Our target was the ribosomal silencing factor RsfS from the SAR202 cluster: MLTPVEKGHKLVDIASDLQAEDIVLLDIRDLSAFADYFVILTTTTSRQARALREDMVKKFKDVGVPLSHGEGASDSGWQLLDFGDVVVHLFGEADREFYSLEELWSRAHEVVRVQ
Our binder was a 75-residue minibinder, which began as: SKRKAVREAMFLYFAIGEGAEELAKKGKEEEAEEIPEEAQEIVKEVIETADDEEKSKKALEKLKKLFEKVKKLAQ

The predicted pose of the binder on its target:
């Protein structure tokens, strides 16, 4: 069984393998958050975002961690995948800058950043 | 719980962002930028006050009102 932090690292690895950019794993447990970890990443095309979402959902289902809740952003590119202990935020480049989720959670501990 | 208020705020922020994109498509560009900025400050307040149920509820109420404003503007 994967621990919450192991789930986070697995999601980072999946994202890195599919060439997502500026992947960050944030520890938000001490900040009264709705999850233990956020994974925040940038995708450059809608095809990449769709492929990444499908791969994460499939691989986590295969290890007994089904998607609890998913939200799609509009064409501007913010998607949310809620795996319970870990929530993934998939952003297009402009939307990542605009919504500044990392600034909202600036007190979080950055566990790892890739690319 | 404190987790519930923060979770609700994050989903409202997401929903406000979607509404702002609709405002931009309708030519309401100033509102499309200003409303998410206002929403971000309110979300920060919910996060900062999460351990104080009364304060976080008040902040969350502000965010709900902002979401209603976005829905009206997008009609």
């Amino acid at each position: 069984m994967l621990t919450p932090v192991e789930k986070g690292h697995k999601l980072v690895d999946i994202a890195s393998d599919l060439q997502a950019e500026d992947i960050v794993l944030l520890d938000i447990r001490d900040l009264s958050a709705f999850a233990d970890y956020f994974v925040i990443l940038t995708t450059t095309t809608s095809r990449q975002a769709r492929a990444l979402r499908e791969d994460m959902v499939k691989k986590f289902k295969d290890v007994g961690v089904p998607l609890s809740h998913g939200e799609g952003a509009s064409d501007s590119g913010w998607q949310l995948l809620d795996f319970g202990d870990v929530v993934v935020h998939l952003f297009g480049e402009a939307d990542r800058e605009f919504y500044s989720l990392e600034e909202l959670w600036s007190r979080a501990h950055e566990v790892v950043r890739v690319q | 719980s404190k987790r519930k208020a923060v979770r609700e705020a994050m989903f409202l922020y997401f929903a406000i962002g979607e509404g702002a994109e609709e405002l931009a498509k309708k030519g309401k560009e100033e509102e499309a930028e200003e409303i998410p900025e206002e929403a971000q400050e309110i979300v920060k307040e919910v996060i900062e006050t999460a351990d104080d149920e009364e304060k976080s509820k008040k902040a969350l109420e502000k965010l709900k009102k902002l979401f209603e404003k976005v829905k009206k503007l997008a009609q």

Everything I say about structure or binding comes from computed models; none of it was measured in an experiment.

The site on RsfS had two characters. One side was greasy and aromatic: Phe98, Tyr99, Leu101, Leu104 and Trp105 on helices, with Phe34 on a nearby loop. The other was a strand surface where Trp78 and Leu80 sat among the polar residues His69, Glu71 and Asp82. Small loop residues, Gly72, Ala73, Ser76 and Gly77, lined one edge.

The binder met this surface with two helices. In the starting model, helix 1 supplied Val6, Arg7, Met10, Phe11, Tyr13, Phe14 and Glu21, while helix 2 supplied Pro36, Gln40, Val43, Lys44 and Ile47. Arg7 formed a salt bridge with the target's Asp82. We changed one binder residue at a time, always on the reference, and an edit was carried forward only if it was predicted to improve binding.

Lys44Leu

It was binding to the target that was assessed for the Lys44Leu mutant, and it was predicted to bind less strongly than the reference. Lys44, on helix 2, had lain against the target's Leu104. Leu44 made only marginal contact there. Leucine is greasier but shorter, so lost reach may be the reason. The reference stayed as it was.

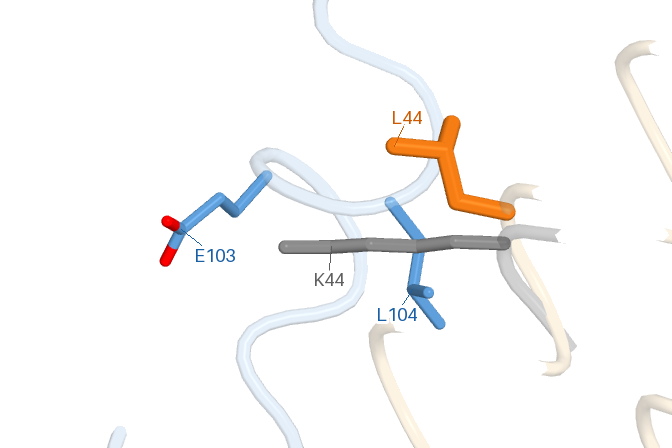
Close-up of Lys44Leu with target residues Glu103 and Leu104; the old side chain is gray, the new one orange and the target's residues blue. Throughout, dashed lines are the polar contacts of just the one model drawn; the text follows the consensus of the predictions, so the two can differ.

Glu18Ser

Binding-wise, the Glu18Ser mutant was predicted to be impaired. Glu18, on helix 1, had only grazed the target's Ala73, and Ser18 kept no lasting contact at all. Serine is smaller and uncharged, but so slight a lost contact hardly explains the result. We kept Glu18.

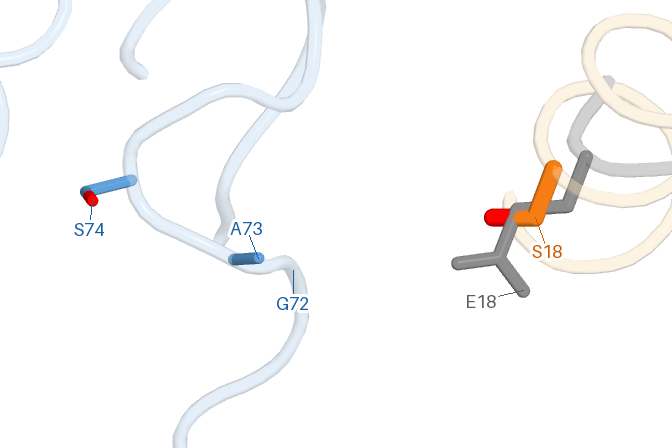
Close-up of Glu18Ser with target residues Gly72, Ala73 and Ser74.

Glu21Tyr

Glu21Tyr, the predicted call: worse. Glu21 had touched the target's Ser76 from helix 1, although its negative charge sat near that of the target's Asp95. Tyrosine removed the like charges, yet the model could not settle on a position for the new ring. Perhaps the bulkier side chain found no good resting place. Glu21 remained in the reference.

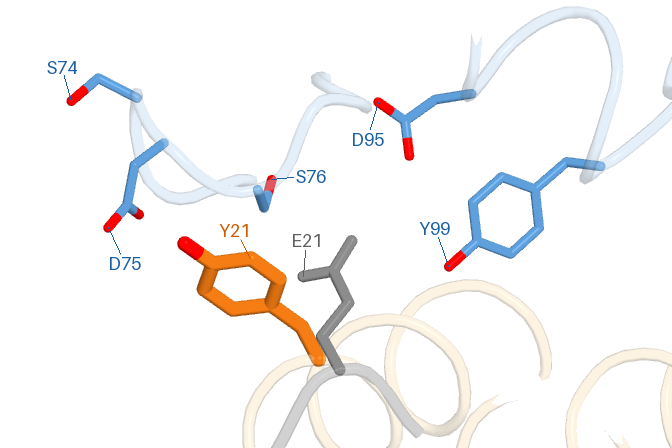
Close-up of Glu21Tyr with target residues Ser74, Asp75, Ser76, Asp95 and Tyr99.

Val6Trp

The Val6Trp mutant was a drop, predicted to bind the target worse. Val6, near the start of helix 1, had rested on the target's Trp105. Trp6 reached further, touching Phe34, Phe38, Val87 and Trp105. Around it, though, binder residues Arg7 and Met10 lost their contacts with Phe34 and Trp105 respectively, and Arg3 let go of Ala33 while gaining a salt bridge with Asp82. The large ring probably displaced useful neighbors. Val6 was retained.

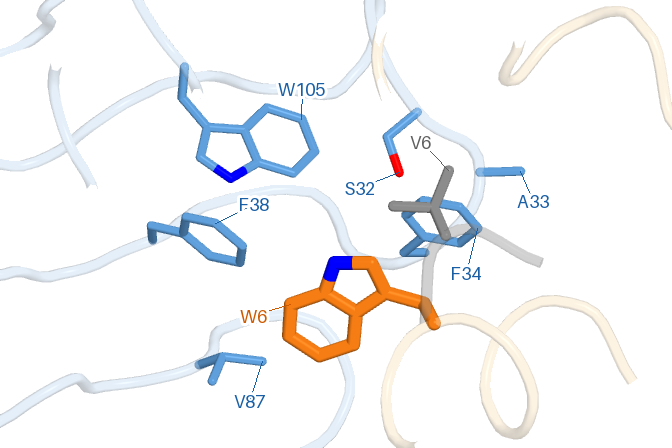
Close-up of Val6Trp with target residues Ser32, Ala33, Phe34, Phe38, Val87 and Trp105.

Phe14Pro

The interaction between the target and the Phe14Pro mutant was predicted to benefit, and by a large margin. Phe14, on helix 1, had covered the target's Glu71, Gly72 and Trp78. Pro14 kept Glu71 and Trp78 and added Leu80. Nearby, the binder's Glu21 gained a hydrogen bond to the backbone of Gly77, while Tyr13 lost one to the backbone of Tyr99. A smaller side chain may simply have fitted better, though the mixed contacts do not account for so large a gain. Pro14 entered the reference.

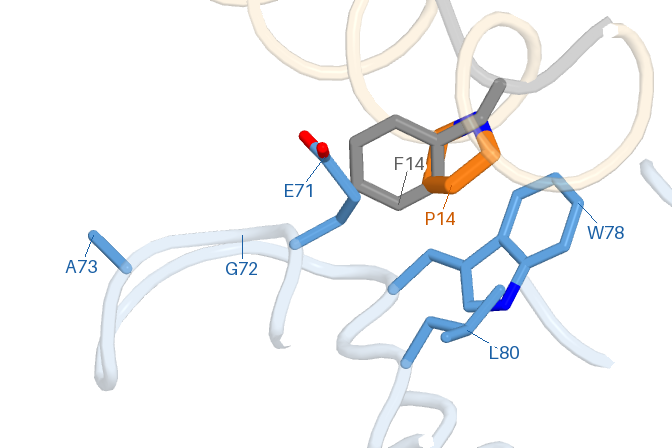
Close-up of Phe14Pro with target residues Glu71, Gly72, Ala73, Trp78 and Leu80.

Met10Trp

If the binder is given Met10Trp, it will likely bind the target much worse. Met10 sat in the middle of the greasy patch, against the target's Phe34, Leu101 and Trp105. Trp10 kept all three, added Phe38, His89 and Leu104, and formed a hydrogen bond to His89. Only Val6's contact with Trp105 disappeared. More contacts did not mean better predicted binding here; the extra bulk may have been hard to accommodate. Met10 stayed.

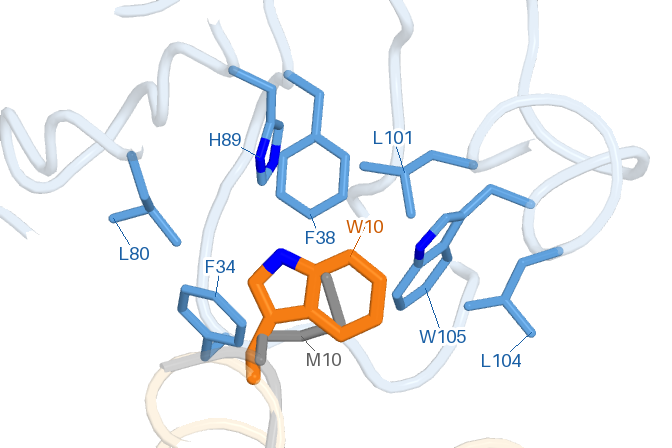
Close-up of Met10Trp with target residues Phe34, Phe38, Leu80, His89, Leu101, Leu104 and Trp105.

Ile47Ala

It was again binding to RsfS that was assessed, and the Ile47Ala mutant was predicted to bind far less strongly than the reference. Ile47, on helix 2, had pressed against the target's Leu104 and Trp105. Ala47 lost both, retaining only a faint touch on Ser32. Val6 picked up Phe34, which evidently did not compensate. The likely reason is plain: too little greasy side chain was left. Ile47 was kept.

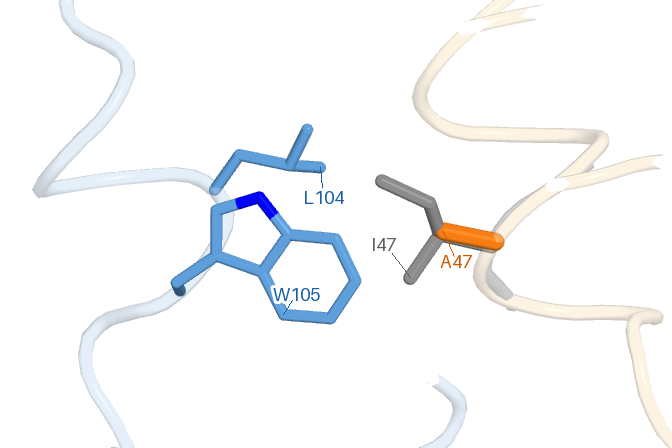
Close-up of Ile47Ala with target residues Leu104 and Trp105.

Tyr13Glu

Binding-wise, the Tyr13Glu mutant was predicted to be severely impaired. Tyr13, on helix 1, had lain against the target's Trp78 and Tyr99. Glu13 still touched both, so a contact list alone would have missed the problem. What changed was the chemistry: a negative charge replaced an aromatic ring beside two aromatic residues, which plausibly cost favorable packing. We held on to Tyr13.

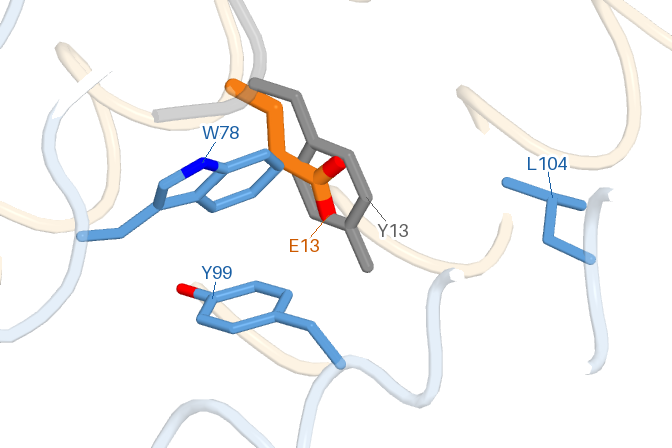
Close-up of Tyr13Glu with target residues Trp78, Tyr99 and Leu104.

Pro14Ala

Pro14Ala, the predicted call: no real difference. Like Pro14, Ala14 rested on the target's Glu71, Trp78 and Leu80. The binder's Glu21 gained contact and a hydrogen bond with Ser76, while Arg3 lost its touch on Ser32. Another small side chain apparently served this spot about as well. With no gain to carry forward, the reference kept Pro14.

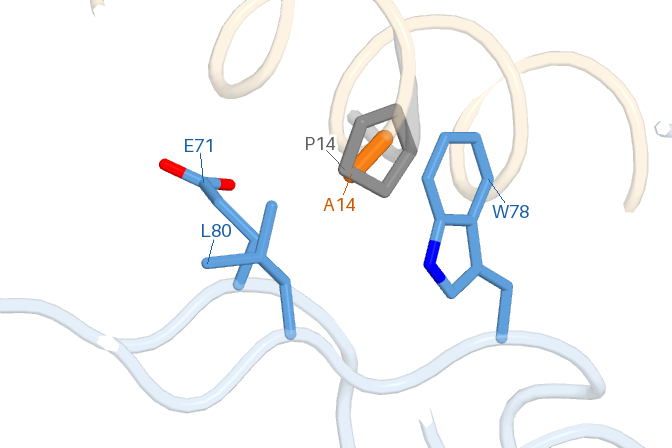
Close-up of Pro14Ala with target residues Glu71, Trp78 and Leu80.

Phe11Val

The Phe11Val mutant was a drop, predicted to bind the target far worse. Phe11, on helix 1, had spanned the target's Phe34, His69, Leu80 and Asp82. Val11 held only His69. Small gains elsewhere, including a hydrogen bond from Arg7 to the backbone of Phe34, did not rescue it. Valine was probably too small to cover the same surface. Phe11 stayed in the reference.

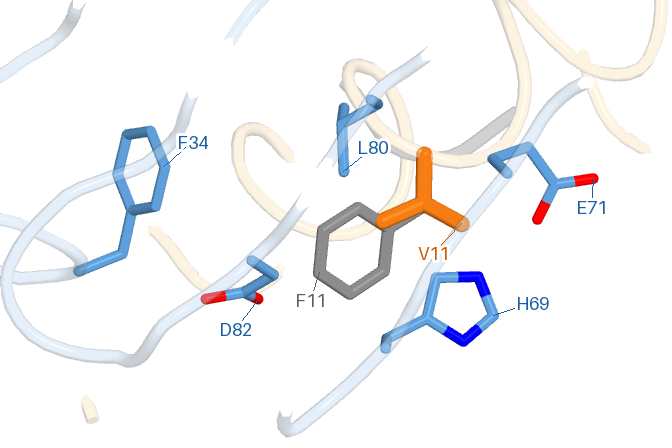
Close-up of Phe11Val with target residues Phe34, His69, Glu71, Leu80 and Asp82.

Phe11Asp

The interaction between the target and the Phe11Asp mutant was predicted to suffer badly. Asp11 also held only His69 of Phe11's four partners, and it brought a negative charge close to the target's Glu71. Lost ring contact and like charges may both have contributed. The reference did not change.

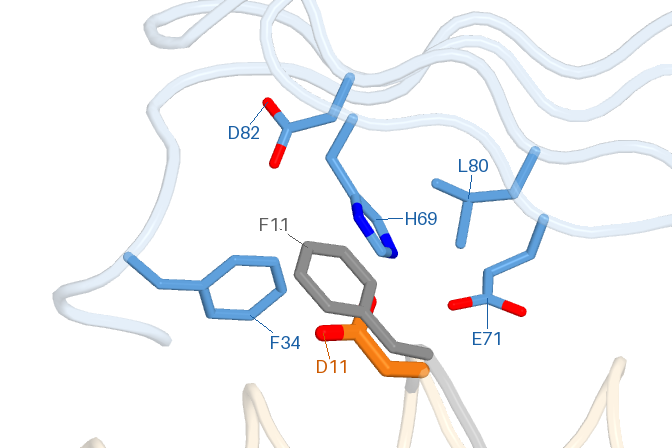
Close-up of Phe11Asp with target residues Phe34, His69, Glu71, Leu80 and Asp82.

Phe11Tyr

If the binder is given Phe11Tyr, it will likely bind the target better. Tyr11 kept His69, Leu80 and Asp82, and formed a hydrogen bond to Asp82. It gave up Phe34, but Val6 now touched that residue and Arg7 bonded to its backbone. Tyrosine retains the aromatic ring and adds a polar hydroxyl, which probably suits a surface that is part greasy, part acidic. Tyr11 joined Pro14 in the reference.

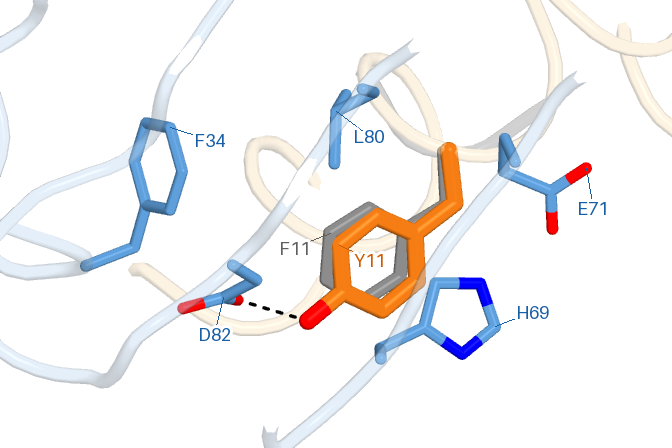
Close-up of Phe11Tyr with target residues Phe34, His69, Glu71, Leu80 and Asp82.

Pro14Ile

Binding to the target was assessed for the Pro14Ile mutant, which was predicted to bind less strongly than the reference. Ile14 touched the same three target residues as Pro14: Glu71, Trp78 and Leu80. Its neighbors shifted, however: Met10 lost Trp105, and Tyr11 exchanged its packing on Asp82 for Glu71. The added bulk may have caused this. Pro14 stayed.

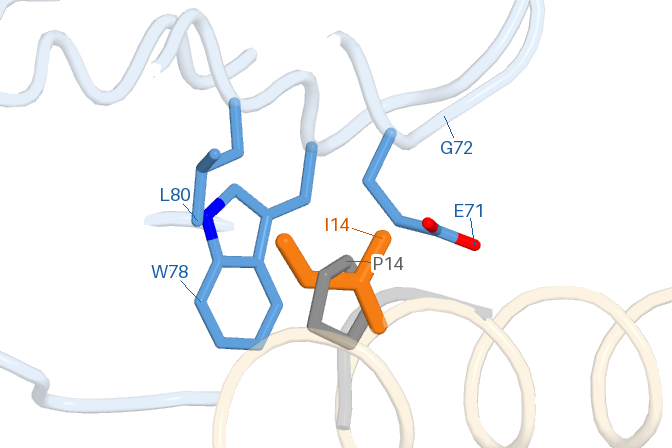
Close-up of Pro14Ile with target residues Glu71, Gly72, Trp78 and Leu80.

Val6Ser

Binding-wise, the Val6Ser mutant was predicted to be impaired. By this stage Val6 lay on both Phe34 and Trp105 of the target. Ser6 lost Trp105 and only brushed Phe34. A small polar side chain is probably a poor match for two aromatic residues. Val6 was kept once more.

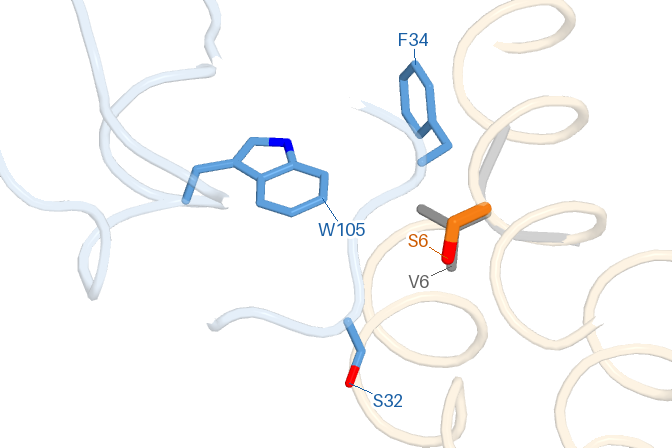
Close-up of Val6Ser with target residues Ser32, Phe34 and Trp105.

Arg3Gly

Arg3Gly, the predicted call: about the same. Arg3, in the loop before helix 1, had leaned on the target's Ala33. Gly3, with no side chain to offer, barely met Ala33 and Phe34. The arginine's contact was probably contributing little. Arg3 remained in the reference.

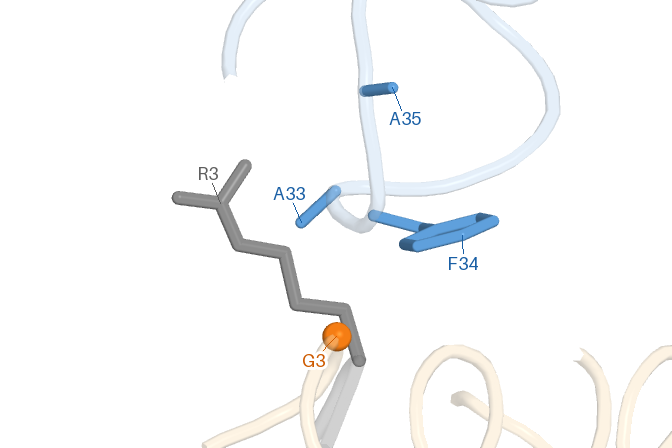
Close-up of Arg3Gly with target residues Ala33, Phe34 and Ala35.

Gln40Tyr

The Gln40Tyr mutant was a keeper, predicted to bind the target better. Gln40, on helix 2, had formed a hydrogen bond to the backbone of the target's Tyr99. Tyr40 gave that up and packed against Ser100 and Leu104 instead. Meanwhile, the binder's Tyr13 gained a hydrogen bond to that same Tyr99 backbone, plus contact with Leu104. The larger aromatic side chain likely covered the greasy surface better. Tyr40 was carried forward.

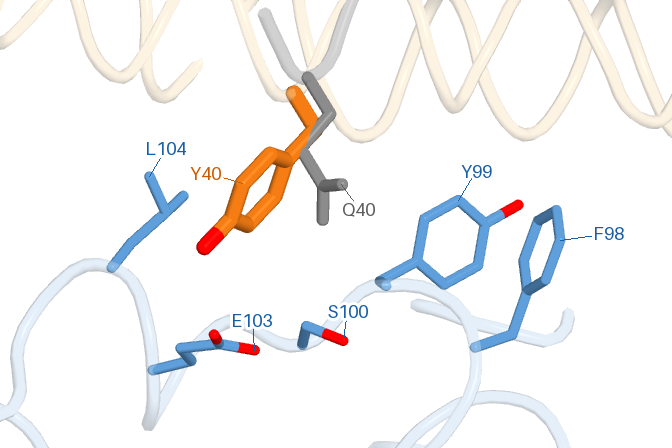
Close-up of Gln40Tyr with target residues Phe98, Tyr99, Ser100, Glu103 and Leu104.

Pro14Val

The interaction between the target and the Pro14Val mutant was predicted to be essentially unaffected. Val14 touched Glu71, Trp78 and Leu80, just as Pro14 did. Glu21 gained contact and a hydrogen bond with Ser76, while Tyr13 lost Leu104. Valine's modest size was apparently tolerable here. The reference kept Pro14.

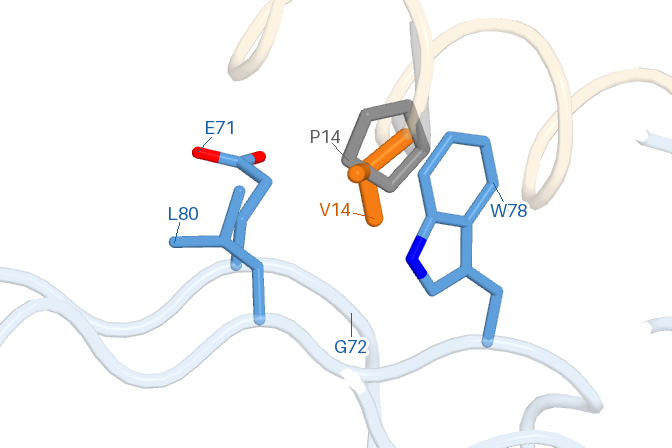
Close-up of Pro14Val with target residues Glu71, Gly72, Trp78 and Leu80.

What RsfS wants from a binder

The best design overall carried Phe14Pro, Phe11Tyr and Gln40Tyr, and was predicted to bind far better than the starting binder: SKRKAVREAMYLYPAIGEGAEELAKKGKEEEAEEIPEEAYEIVKEVIETADDEEKSKKALEKLKKLFEKVKKLAQ

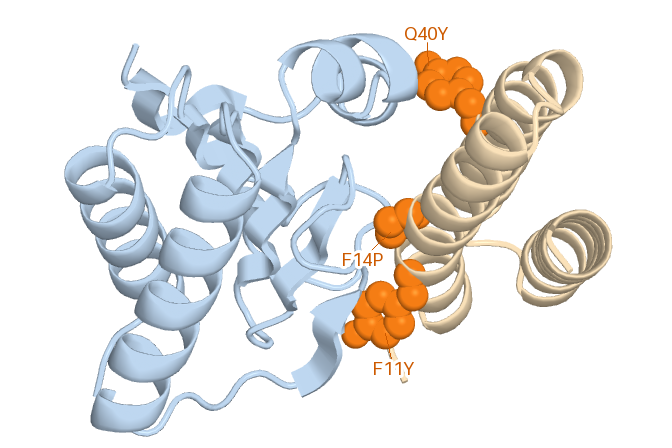
The whole final complex, with the target pale blue, the binder pale orange, and the side chains that differ from the start shown as orange spheres.

The predictions favored a greasy core that fits without overfilling. Against Phe34, Leu101, Leu104 and Trp105, they preferred valine at position 6, methionine at 10 and isoleucine at 47. Tryptophan at 6 or 10 was too much; serine at 6 or alanine at 47 was too little.

Position 11 called for an aromatic ring, best with a hydroxyl that can bond to Asp82. Valine and aspartate both fell far short. Position 13 favored tyrosine over glutamate beside Trp78 and Tyr99, and position 40 favored tyrosine over glutamine near Leu104.

Position 14 was about restraint. Proline, alanine and valine were predicted to be roughly equal, isoleucine worse, and the original phenylalanine much worse than proline. So proline itself did not look essential; avoiding bulk did.

At the edges, keep the long lysine at 44 and the glutamates at 18 and 21, though the contacts explained the case for Glu18 poorly. Position 3 looked forgiving, since glycine did about as well as arginine. Arg7, with its salt bridge to Asp82, seems worth keeping, but we never tested it.

Two cautions apply. Edits were judged on a changing reference, so a side chain rejected early might fare differently now. And counting contacts is not enough: Met10Trp gained several and was still predicted to bind far worse.